A binder for this site on the target, an actinomycete protein of the polyketide cyclase/dehydrase superfamily, faces two kinds of chemistry side by side: nonpolar groups that tend to avoid water, and acidic groups that are costly to separate from it.

Target sequence: MSTLTRRIAADPDEVFWTVTDVSGLPDWNHAITRVLEVPDELAAGSEWVVEVRALGQRWPSRSRLEELDPQKRRFSYRSGTDDGNPSYATWTWTVTAAPGGCEVAVTWRVNPRTFWRRVLFARVRKAQLRRHEVPASLVALGALQRDDRQRSVHPGGR

Starting 65-residue minibinder: MEEKIRRKLREIYRLLARLKDNPRLRERIIREIERLLSSGDENSKYTILFELFRIEKHLERRLRQ

The predicted pose of the binder on its target:
Amino acid sequence: MSTLTRRIAADPDEVFWTVTDVSGLPDWNHAITRVLEVPDELAAGSEWVVEVRALGQRWPSRSRLEELDPQKRRFSYRSGTDDGNPSYATWTWTVTAAPGGCEVAVTWRVNPRTFWRRVLFARVRKAQLRRHEVPASLVALGALQRDDRQRSVHPGGR
Amino acid sequence: MEEKIRRKLREIYRLLARLKDNPRLRERIIREIERLLSSGDENSKYTILFELFRIEKHLERRLRQ
């Protein structure tokens, strides 16, 4: 189980919406190239599919919602390759109010369920997530919020 | 929280005013907002705000066309 955090100078409710907005994931999530399936609504058991690019590969990733709580600003889901492989990762996003904005915490666990996933893929994926993908996504999330602020200073007309 | 909801509502109604060519969609969204606000549950204010963000994003996407 791994956790990374980042301070973002933006409203915690706005950041939480951004994190849960499946259609907008390619705008900031470092690994997501496009959205393939969007749920009609985010409710218990809702699923979505995105195309992930990582480790020199592309694959469809199917996620199933486990928790969505706007009051606690907690968003949890389980993701796996959309190919019948039982291996999965769990993800929990939490956004907490903090001086000057918020703190985003991302907790994940890689759960290999097949021999080759356990032996090779999980080790490389764990390292790539901690050292590259998650840090890059958190940086991009903060940058996205900054750009939205600049647009709101000059609304409309342009 | 209530200030955030009021601010978000103002933003949404500004976007609705720009949706001139689809009055049926505008009316449908207004009715959805009215139902959402009439739920009356104080514990649901965070859920209301979350749903208002969803509505705003939908309108922004529609108007970008």
């Amino acid at each position: 189980m791994s956790t990374l955090t980042r301070r973002i100078a933006a409203d915690p409710d706005e950041v939480f919406w951004t994190v849960t907005d499946v259609s907008g994931l390619p705008d900031w999530n470092h690994a997501i190239t496009r959205v393939l399936e969007v749920p009609d609504e985010l409710a218990a058991g809702s699923e979505w599919v995105v195309e992930v690019r990582a480790l020199g590969q592309r694959w469809p990733s199917r996620s199933r919602l486990e928790e969505l709580d706007p009051q606690k600003r907690r968003f949890s889901y389980r993701s796996g390759t959309d190919d019948g492989n039982p291996s999965y990762a769990t993800w929990t996003w939490t956004v907490t109010a903090a001086p000057g904005g918020c703190e985003v915490a991302v907790t994940w666990r890689v759960n290999p369920r097949t021999f080759w996933r356990r032996v090779l893929f999980a080790r490389v994926r764990k390292a790539q997530l901690r050292r590259h993908e998650v840090p890059a996504s958190l940086v991009a999330l903060g940058a996205l919020q900054r750009d939205d602020r600049q647009r709101s200073v000059h609304p409309g007309g342009r | 929280m209530e200030e955030k909801i009021r601010r978000k509502l103002r933003e949404i109604y500004r976007l609705l005013a720009r949706l001139k060519d689809n009055p049926r969609l505008r009316e449908r969204i207004i009715r959805e907002i009215e139902r959402l606000l009439s739920s009356g549950d104080e514990n649901s204010k965070y859920t209301i705000l979350f749903e208002l963000f969803r509505i705003e994003k939908h309108l922004e996407r529609r108007l970008r066309q």

The target's Phe16, Trp17, Leu68 and Pro70 supply the nonpolar surface, and its Asp11, Asp13, Glu14 and Asp21 supply negative charge. The binder meets them with its first and third helices. All structures and effects described here come from modelling, without experimental testing. Each design is made from, and compared with, the baseline, meaning the best design so far.

## Design 1

R10E + S44D + F50Y changes two binder residues without stable target contacts, plus Phe50, which rests against the target's Phe16, Trp17, Thr20, Leu68 and Pro70. Predicted affinity increases, and all three substitutions enter the baseline. Tyr50 keeps those contacts and adds a hydrogen bond to Thr20, a plausible source of the gain, though its effect is not isolated.

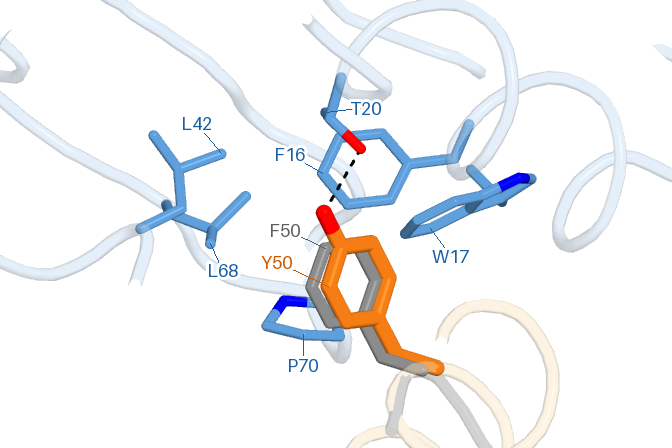
F50Y (old side chain gray, new orange) among target Phe16, Trp17, Thr20, Leu68 and Pro70 (blue). Only one of the repeated predictions is pictured each time, with dashes for its possible hydrogen bonds; the text counts only contacts that most of the models share.

## Design 2

D44T + F53G alters a noncontacting binder loop residue and Phe53, which covers target Asp13, Glu14 and Trp17. Predicted affinity is much lower. Gly53 only grazes Trp17; glycine probably leaves a gap and may also destabilize the helix.

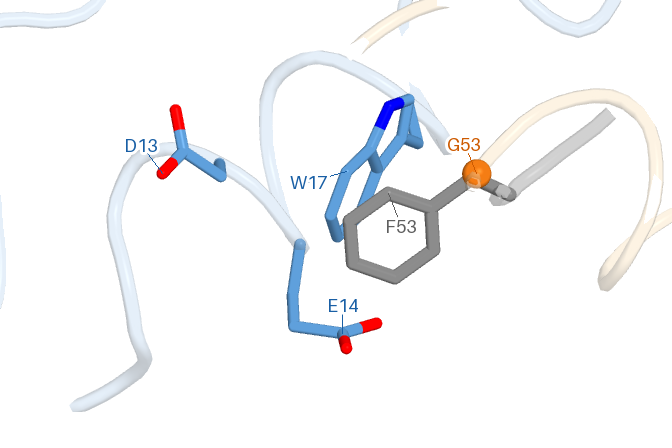
F53G beside target Asp13, Glu14 and Trp17.

## Design 3

T47Y + F53K replaces the same ring along with binder Thr47, which brushes target Pro70. The predicted effect is strongly negative. Tyr47 remains peripheral, while Lys53 touches target Trp17 and forms a salt bridge with Glu14 but leaves Asp13. An ion pair seems a poor exchange for nonpolar packing here.

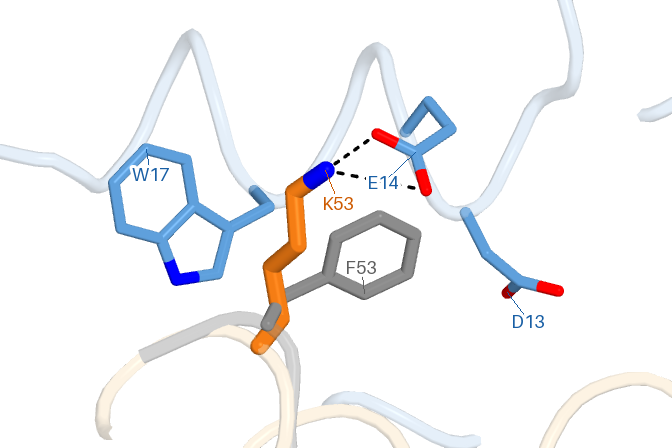
F53K facing target Asp13, Glu14 and Trp17.

## Design 4

K4E + R54D + R61F replaces three basic binder residues. Lys4 pairs with target Asp11 and Asp13, Arg54 lies against target Trp17, and Arg61 pairs with target Asp21 while touching Ser23. Predicted affinity decreases sharply, and no reliable binding arrangement emerges. Two charge reversals near an acidic surface probably cause repulsion.

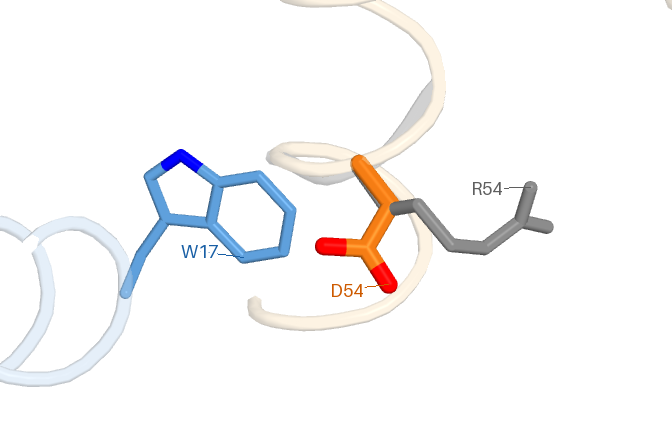
R54D near target Trp17, superimposed on the baseline pose.

## Design 5

Y50F + F53N removes the binder hydroxyl bonded to target Thr20 and the ring over target Asp13, Glu14 and Trp17. Predicted affinity is lower. Phe50 preserves its packing, but Asn53 reaches only Trp17, from which binder Arg54 and Lys57 withdraw. Both the missing hydrogen bond and the reduced coverage may contribute.

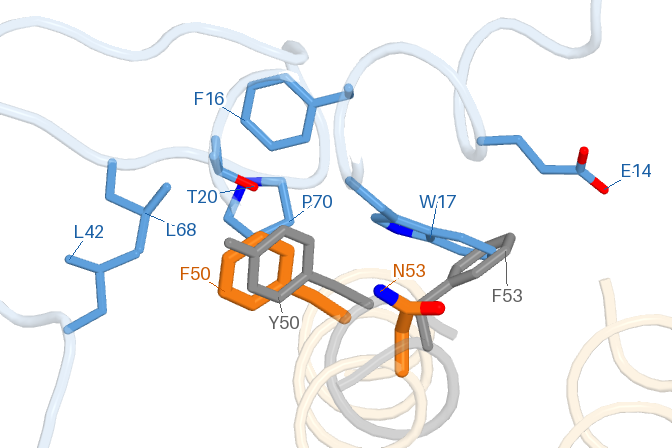
Y50F + F53N with target Glu14, Phe16, Trp17 and Thr20.

## Design 6

K4R + F53K exchanges the binder lysine at target Asp11 and Asp13 and the ring beside target Trp17. The predicted effect is large and negative, leaving the pose uncertain. Since arginine conserves the charge, suspicion falls on Lys53, shared with design 3.

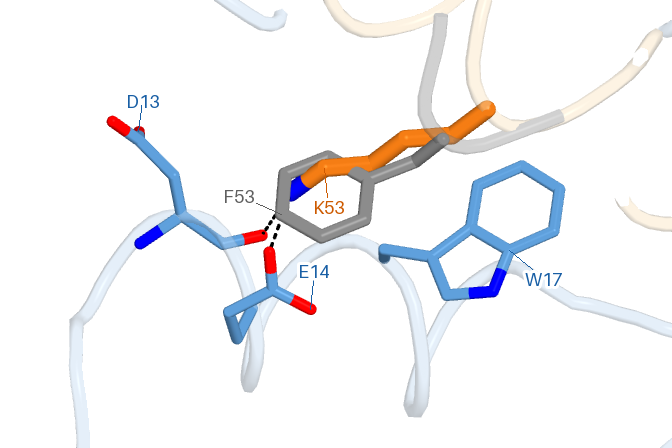
F53K alongside target Asp13, Glu14 and Trp17.

## Design 7

K4V + Y46H + R61N changes the binder's partners for target Asp11, Asp13 and Asp21, plus Tyr46, which lies on target Pro70 and Gln71. Predicted affinity decreases greatly. The complex cannot be modelled reliably, perhaps because neutral replacements cannot maintain the salt bridges.

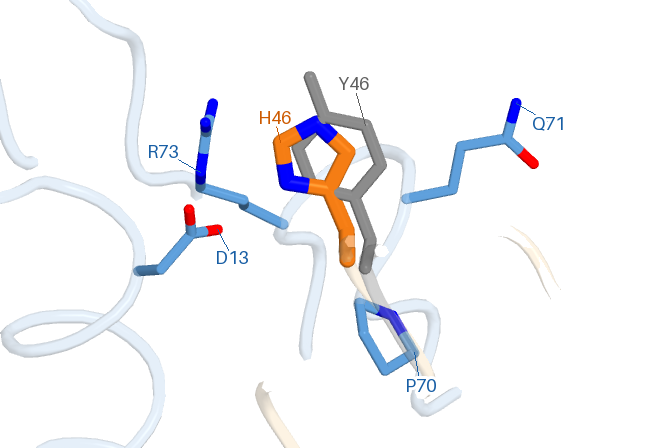
Y46H near target Pro70 and Gln71.

## Design 8

Y46T + Y50E + F53H substitutes the binder's aromatic row, running from target Pro70 to Trp17. Predicted affinity is far lower, with no dependable pose. These more polar side chains probably cover the nonpolar patch poorly, and burying glutamate there would be costly.

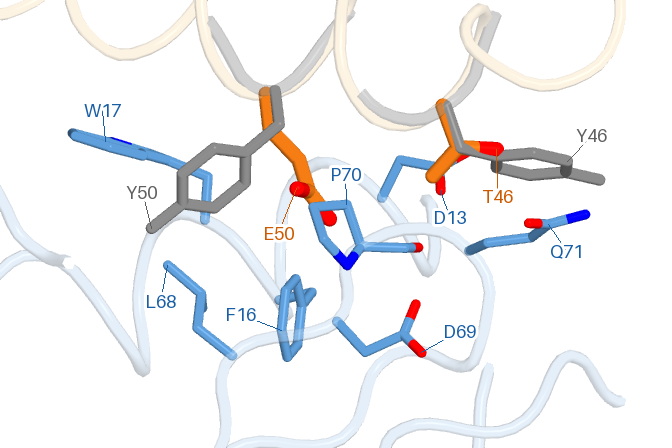
Y46T + Y50E overlaid on the baseline pose, near target Phe16, Trp17 and Pro70.

## Design 9

M1L + Y46W + R61Y alters the binder's light touch on target Asp13, its packing against Pro70 and Gln71, and its salt bridge to Asp21, respectively. A large decrease in predicted affinity follows. Trp46 retains both neighbors, but Leu1 and Tyr61 make no lasting contact. The lost bridge or the bulkier ring could be responsible.

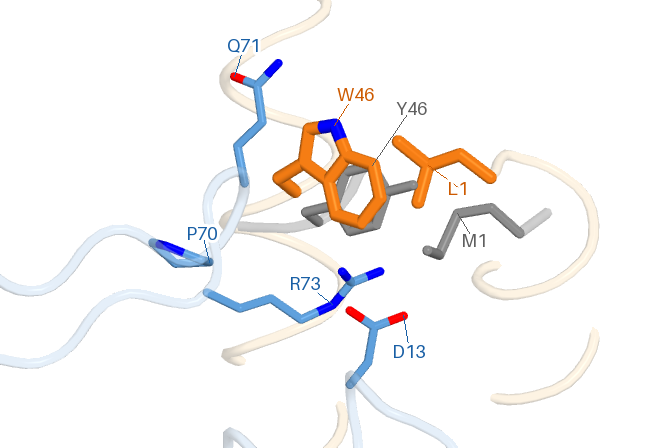
M1L + Y46W with target Asp13, Pro70 and Gln71.

## Design 10

M1F + Y46E + L49A changes binder Met1 and Leu49, both by target Asp13, and Tyr46, on target Pro70 and Gln71. The predicted effect is strongly negative. No trustworthy pose is available, but losing a ring and shortening leucine likely removes useful packing.

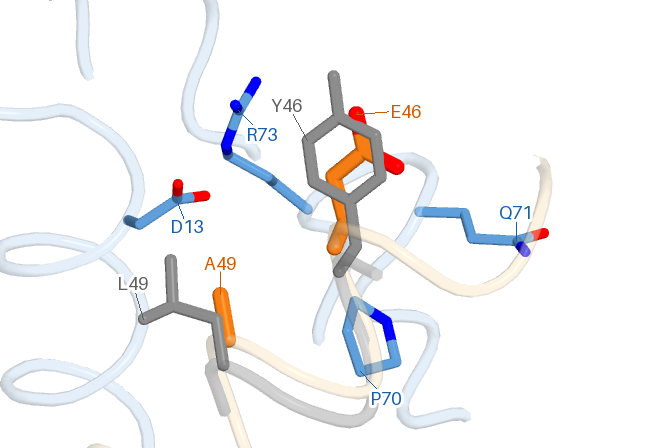
Y46E + L49A beside target Asp13, Pro70 and Gln71.

## Design 11

D41N + F53I alters a noncontacting binder loop residue and the ring over target Asp13, Glu14 and Trp17. Predicted affinity is higher, and both substitutions join the baseline. Ile53 keeps the same neighbors. Binder Lys8 and Lys57 now form salt bridges with Glu14, although binder Glu56 also approaches that acid and Arg61 leaves target Ser23. The smaller hydrophobic side chain may make room for these pairings; removing Asp41's negative charge could help too.

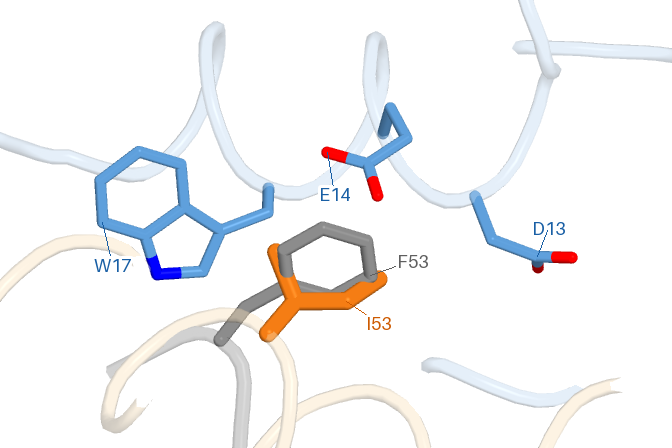
F53I against target Asp13, Glu14 and Trp17.

## Design 12

Y50I + E56K replaces the binder tyrosine spanning the nonpolar patch and the glutamate near target Glu14. Predicted affinity decreases steeply. Lys56 pairs with Glu14, but Ile50 retains only target Trp17, and the binder shifts, breaking Lys4's bridge to target Asp11. Losing the ring apparently outweighs the better charge match.

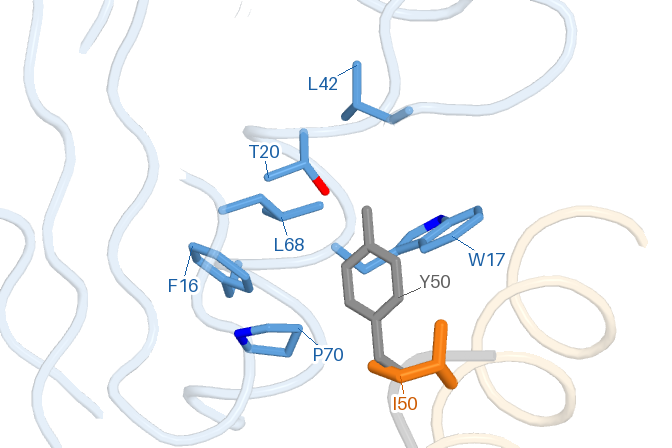
Y50I among target Phe16, Trp17, Thr20 and Leu68.

## Design 13

I53Y + R54E changes adjacent binder residues that both touch target Trp17. Predicted affinity is much lower, and the binder's placement is unresolved. Because phenylalanine fits at position 53 in earlier designs, the charge reversal seems the likelier cause, though tyrosine may also interfere.

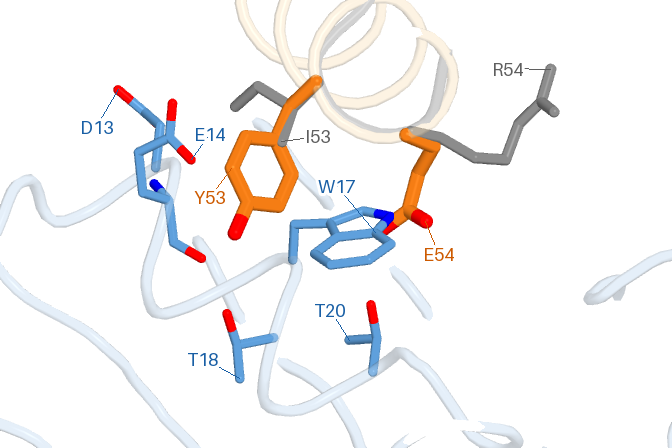
I53Y + R54E superimposed on the baseline pose, by target Glu14 and Trp17.

## Design 14

T47M + L49H + I53K changes binder residues that respectively graze target Pro70, rest on Asp13, and span Asp13, Glu14 and Trp17. The predicted effect is heavily negative. Met47 settles against Pro70 and Lys53 pairs with Glu14, but contact with Asp13 thins and binder Lys57 loses its Glu14 bridge. The new lysine may merely displace an existing partner.

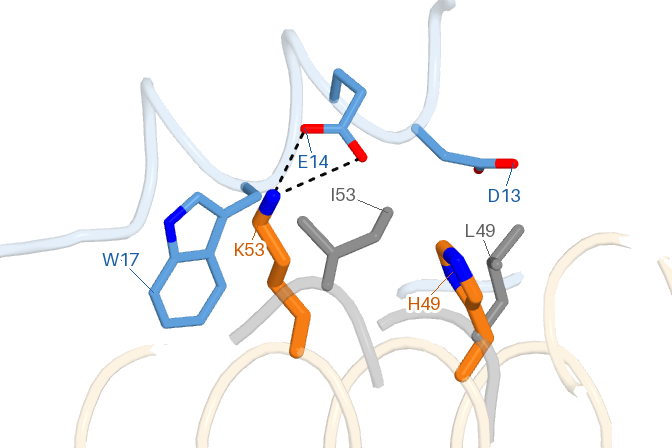
L49H + I53K facing target Asp13, Glu14 and Trp17.

## Design 15

L49R + R54S replaces the binder side chains lying on target Asp13 and Trp17. Predicted affinity decreases substantially, without a credible pose. Serine is probably too short to cover Trp17, and arginine may not fit leucine's space despite the nearby acid.

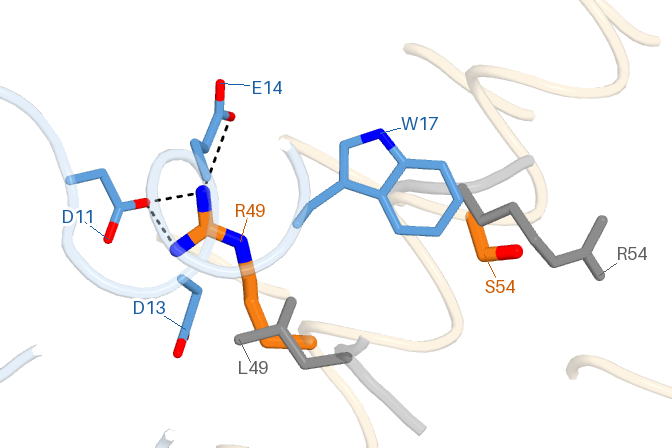
L49R + R54S near target Asp13 and Trp17.

## Design 16

K4Y + R54E + E56A changes the binder's salt bridges to target Asp11 and Asp13, a contact with Trp17, and the like charge near Glu14. Predicted affinity is far lower, and the geometry is uncertain. Any relief from removing Glu56 seems too small to offset losing two basic residues and adding an acid.

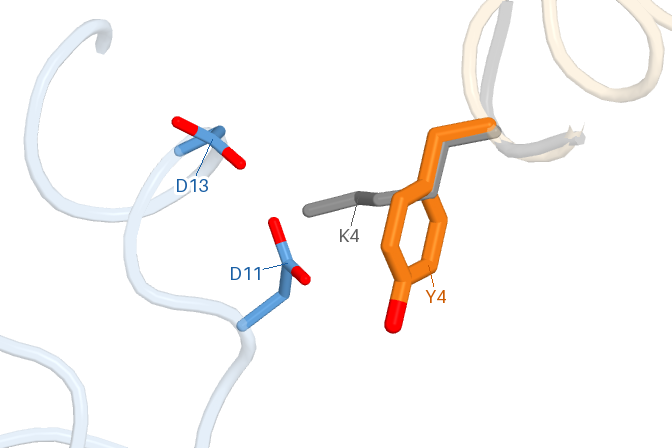
K4Y overlaid on the baseline pose, beside target Asp11 and Asp13.

## Design 17

Y50M + E56L exchanges the binder tyrosine bonded to target Thr20 and the acid near target Glu14. The predicted effect is sharply negative, with no well-defined complex. Flexible methionine probably cannot reproduce the ring's broad surface, and it lacks the hydroxyl.

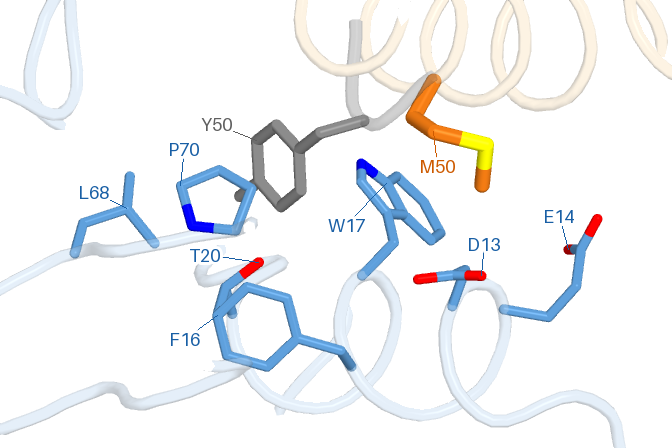
Y50M placed on the baseline pose, among target Phe16, Trp17 and Thr20.

## Design 18

R61P + R64Q alters binder Arg61, now only skimming target Trp17 and Asp21, and Arg64, which has no stable partner. Predicted affinity decreases greatly. Pro61 makes no lasting contact and Gln64 brushes target Arg151. These small contact changes do not explain the result; proline may disrupt the helix, or the lost positive charge may matter.

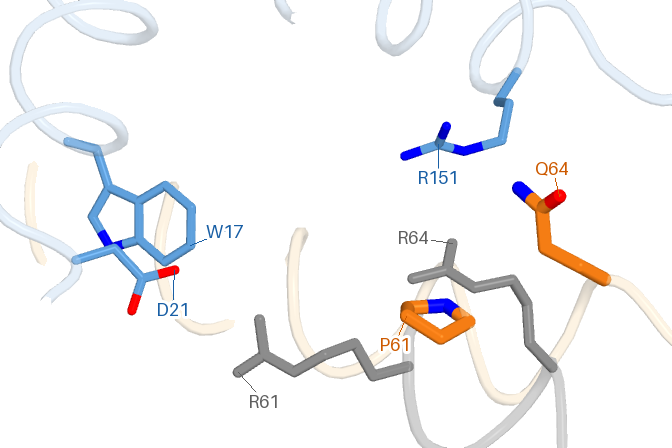
R61P + R64Q with target Trp17, Asp21 and Arg151.

## Design 19

Y46F + I53H changes the binder's ring on target Pro70 and Gln71 and its isoleucine over target Asp13, Glu14 and Trp17. Predicted affinity is much lower. Phe46 keeps its neighbors, but His53 touches only Trp17. The binder shifts, parting its Lys8 from Glu14, Leu49 from Asp13 and Arg54 from Trp17. Polar histidine is the likelier cause, though Tyr46's hydroxyl may matter too.

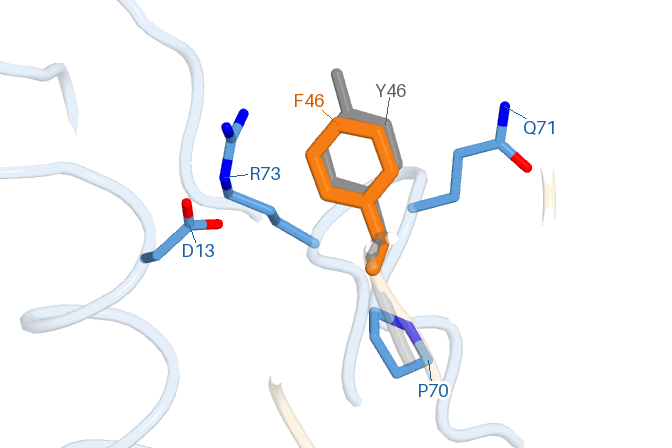
Y46F beside target Pro70 and Gln71.

## What the predictions favor

The best design is design 11, carrying R10E + D41N + S44D + F50Y + F53I, with far higher predicted affinity than the start.

Final sequence: MEEKIRRKLEEIYRLLARLKDNPRLRERIIREIERLLSSGNENDKYTILYELIRIEKHLERRLRQ

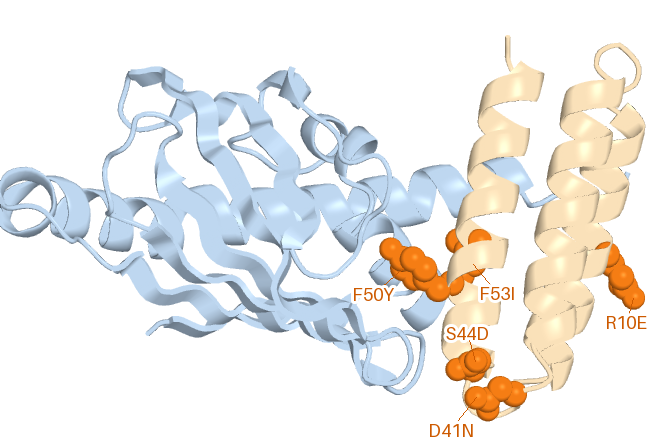
The final complex, with the target pale blue, the binder pale orange and substituted side chains as orange spheres.

The predictions favor a nonpolar core on the binder's third helix. Position 50 suits an aromatic ring across the target's Phe16, Trp17, Leu68 and Pro70, preferably tyrosine for its hydrogen bond to Thr20. Position 53 suits a compact hydrophobic residue such as isoleucine. Binder Tyr46, Leu49 and Arg54 extend the packing onto target Pro70, Asp13 and Trp17, respectively.

Around this core they favor positive charge: binder Lys4 for target Asp11 and Asp13, Lys8 for target Glu14, and Lys57 for target Glu14 and Asp148. Because substitutions always come in groups here, individual preferences remain inferences. The predictions argue against glycine or polar residues at binder position 53, losing the ring at 46 or 50, acids at 4 or 54, proline within the third helix, and trading core packing for a new salt bridge.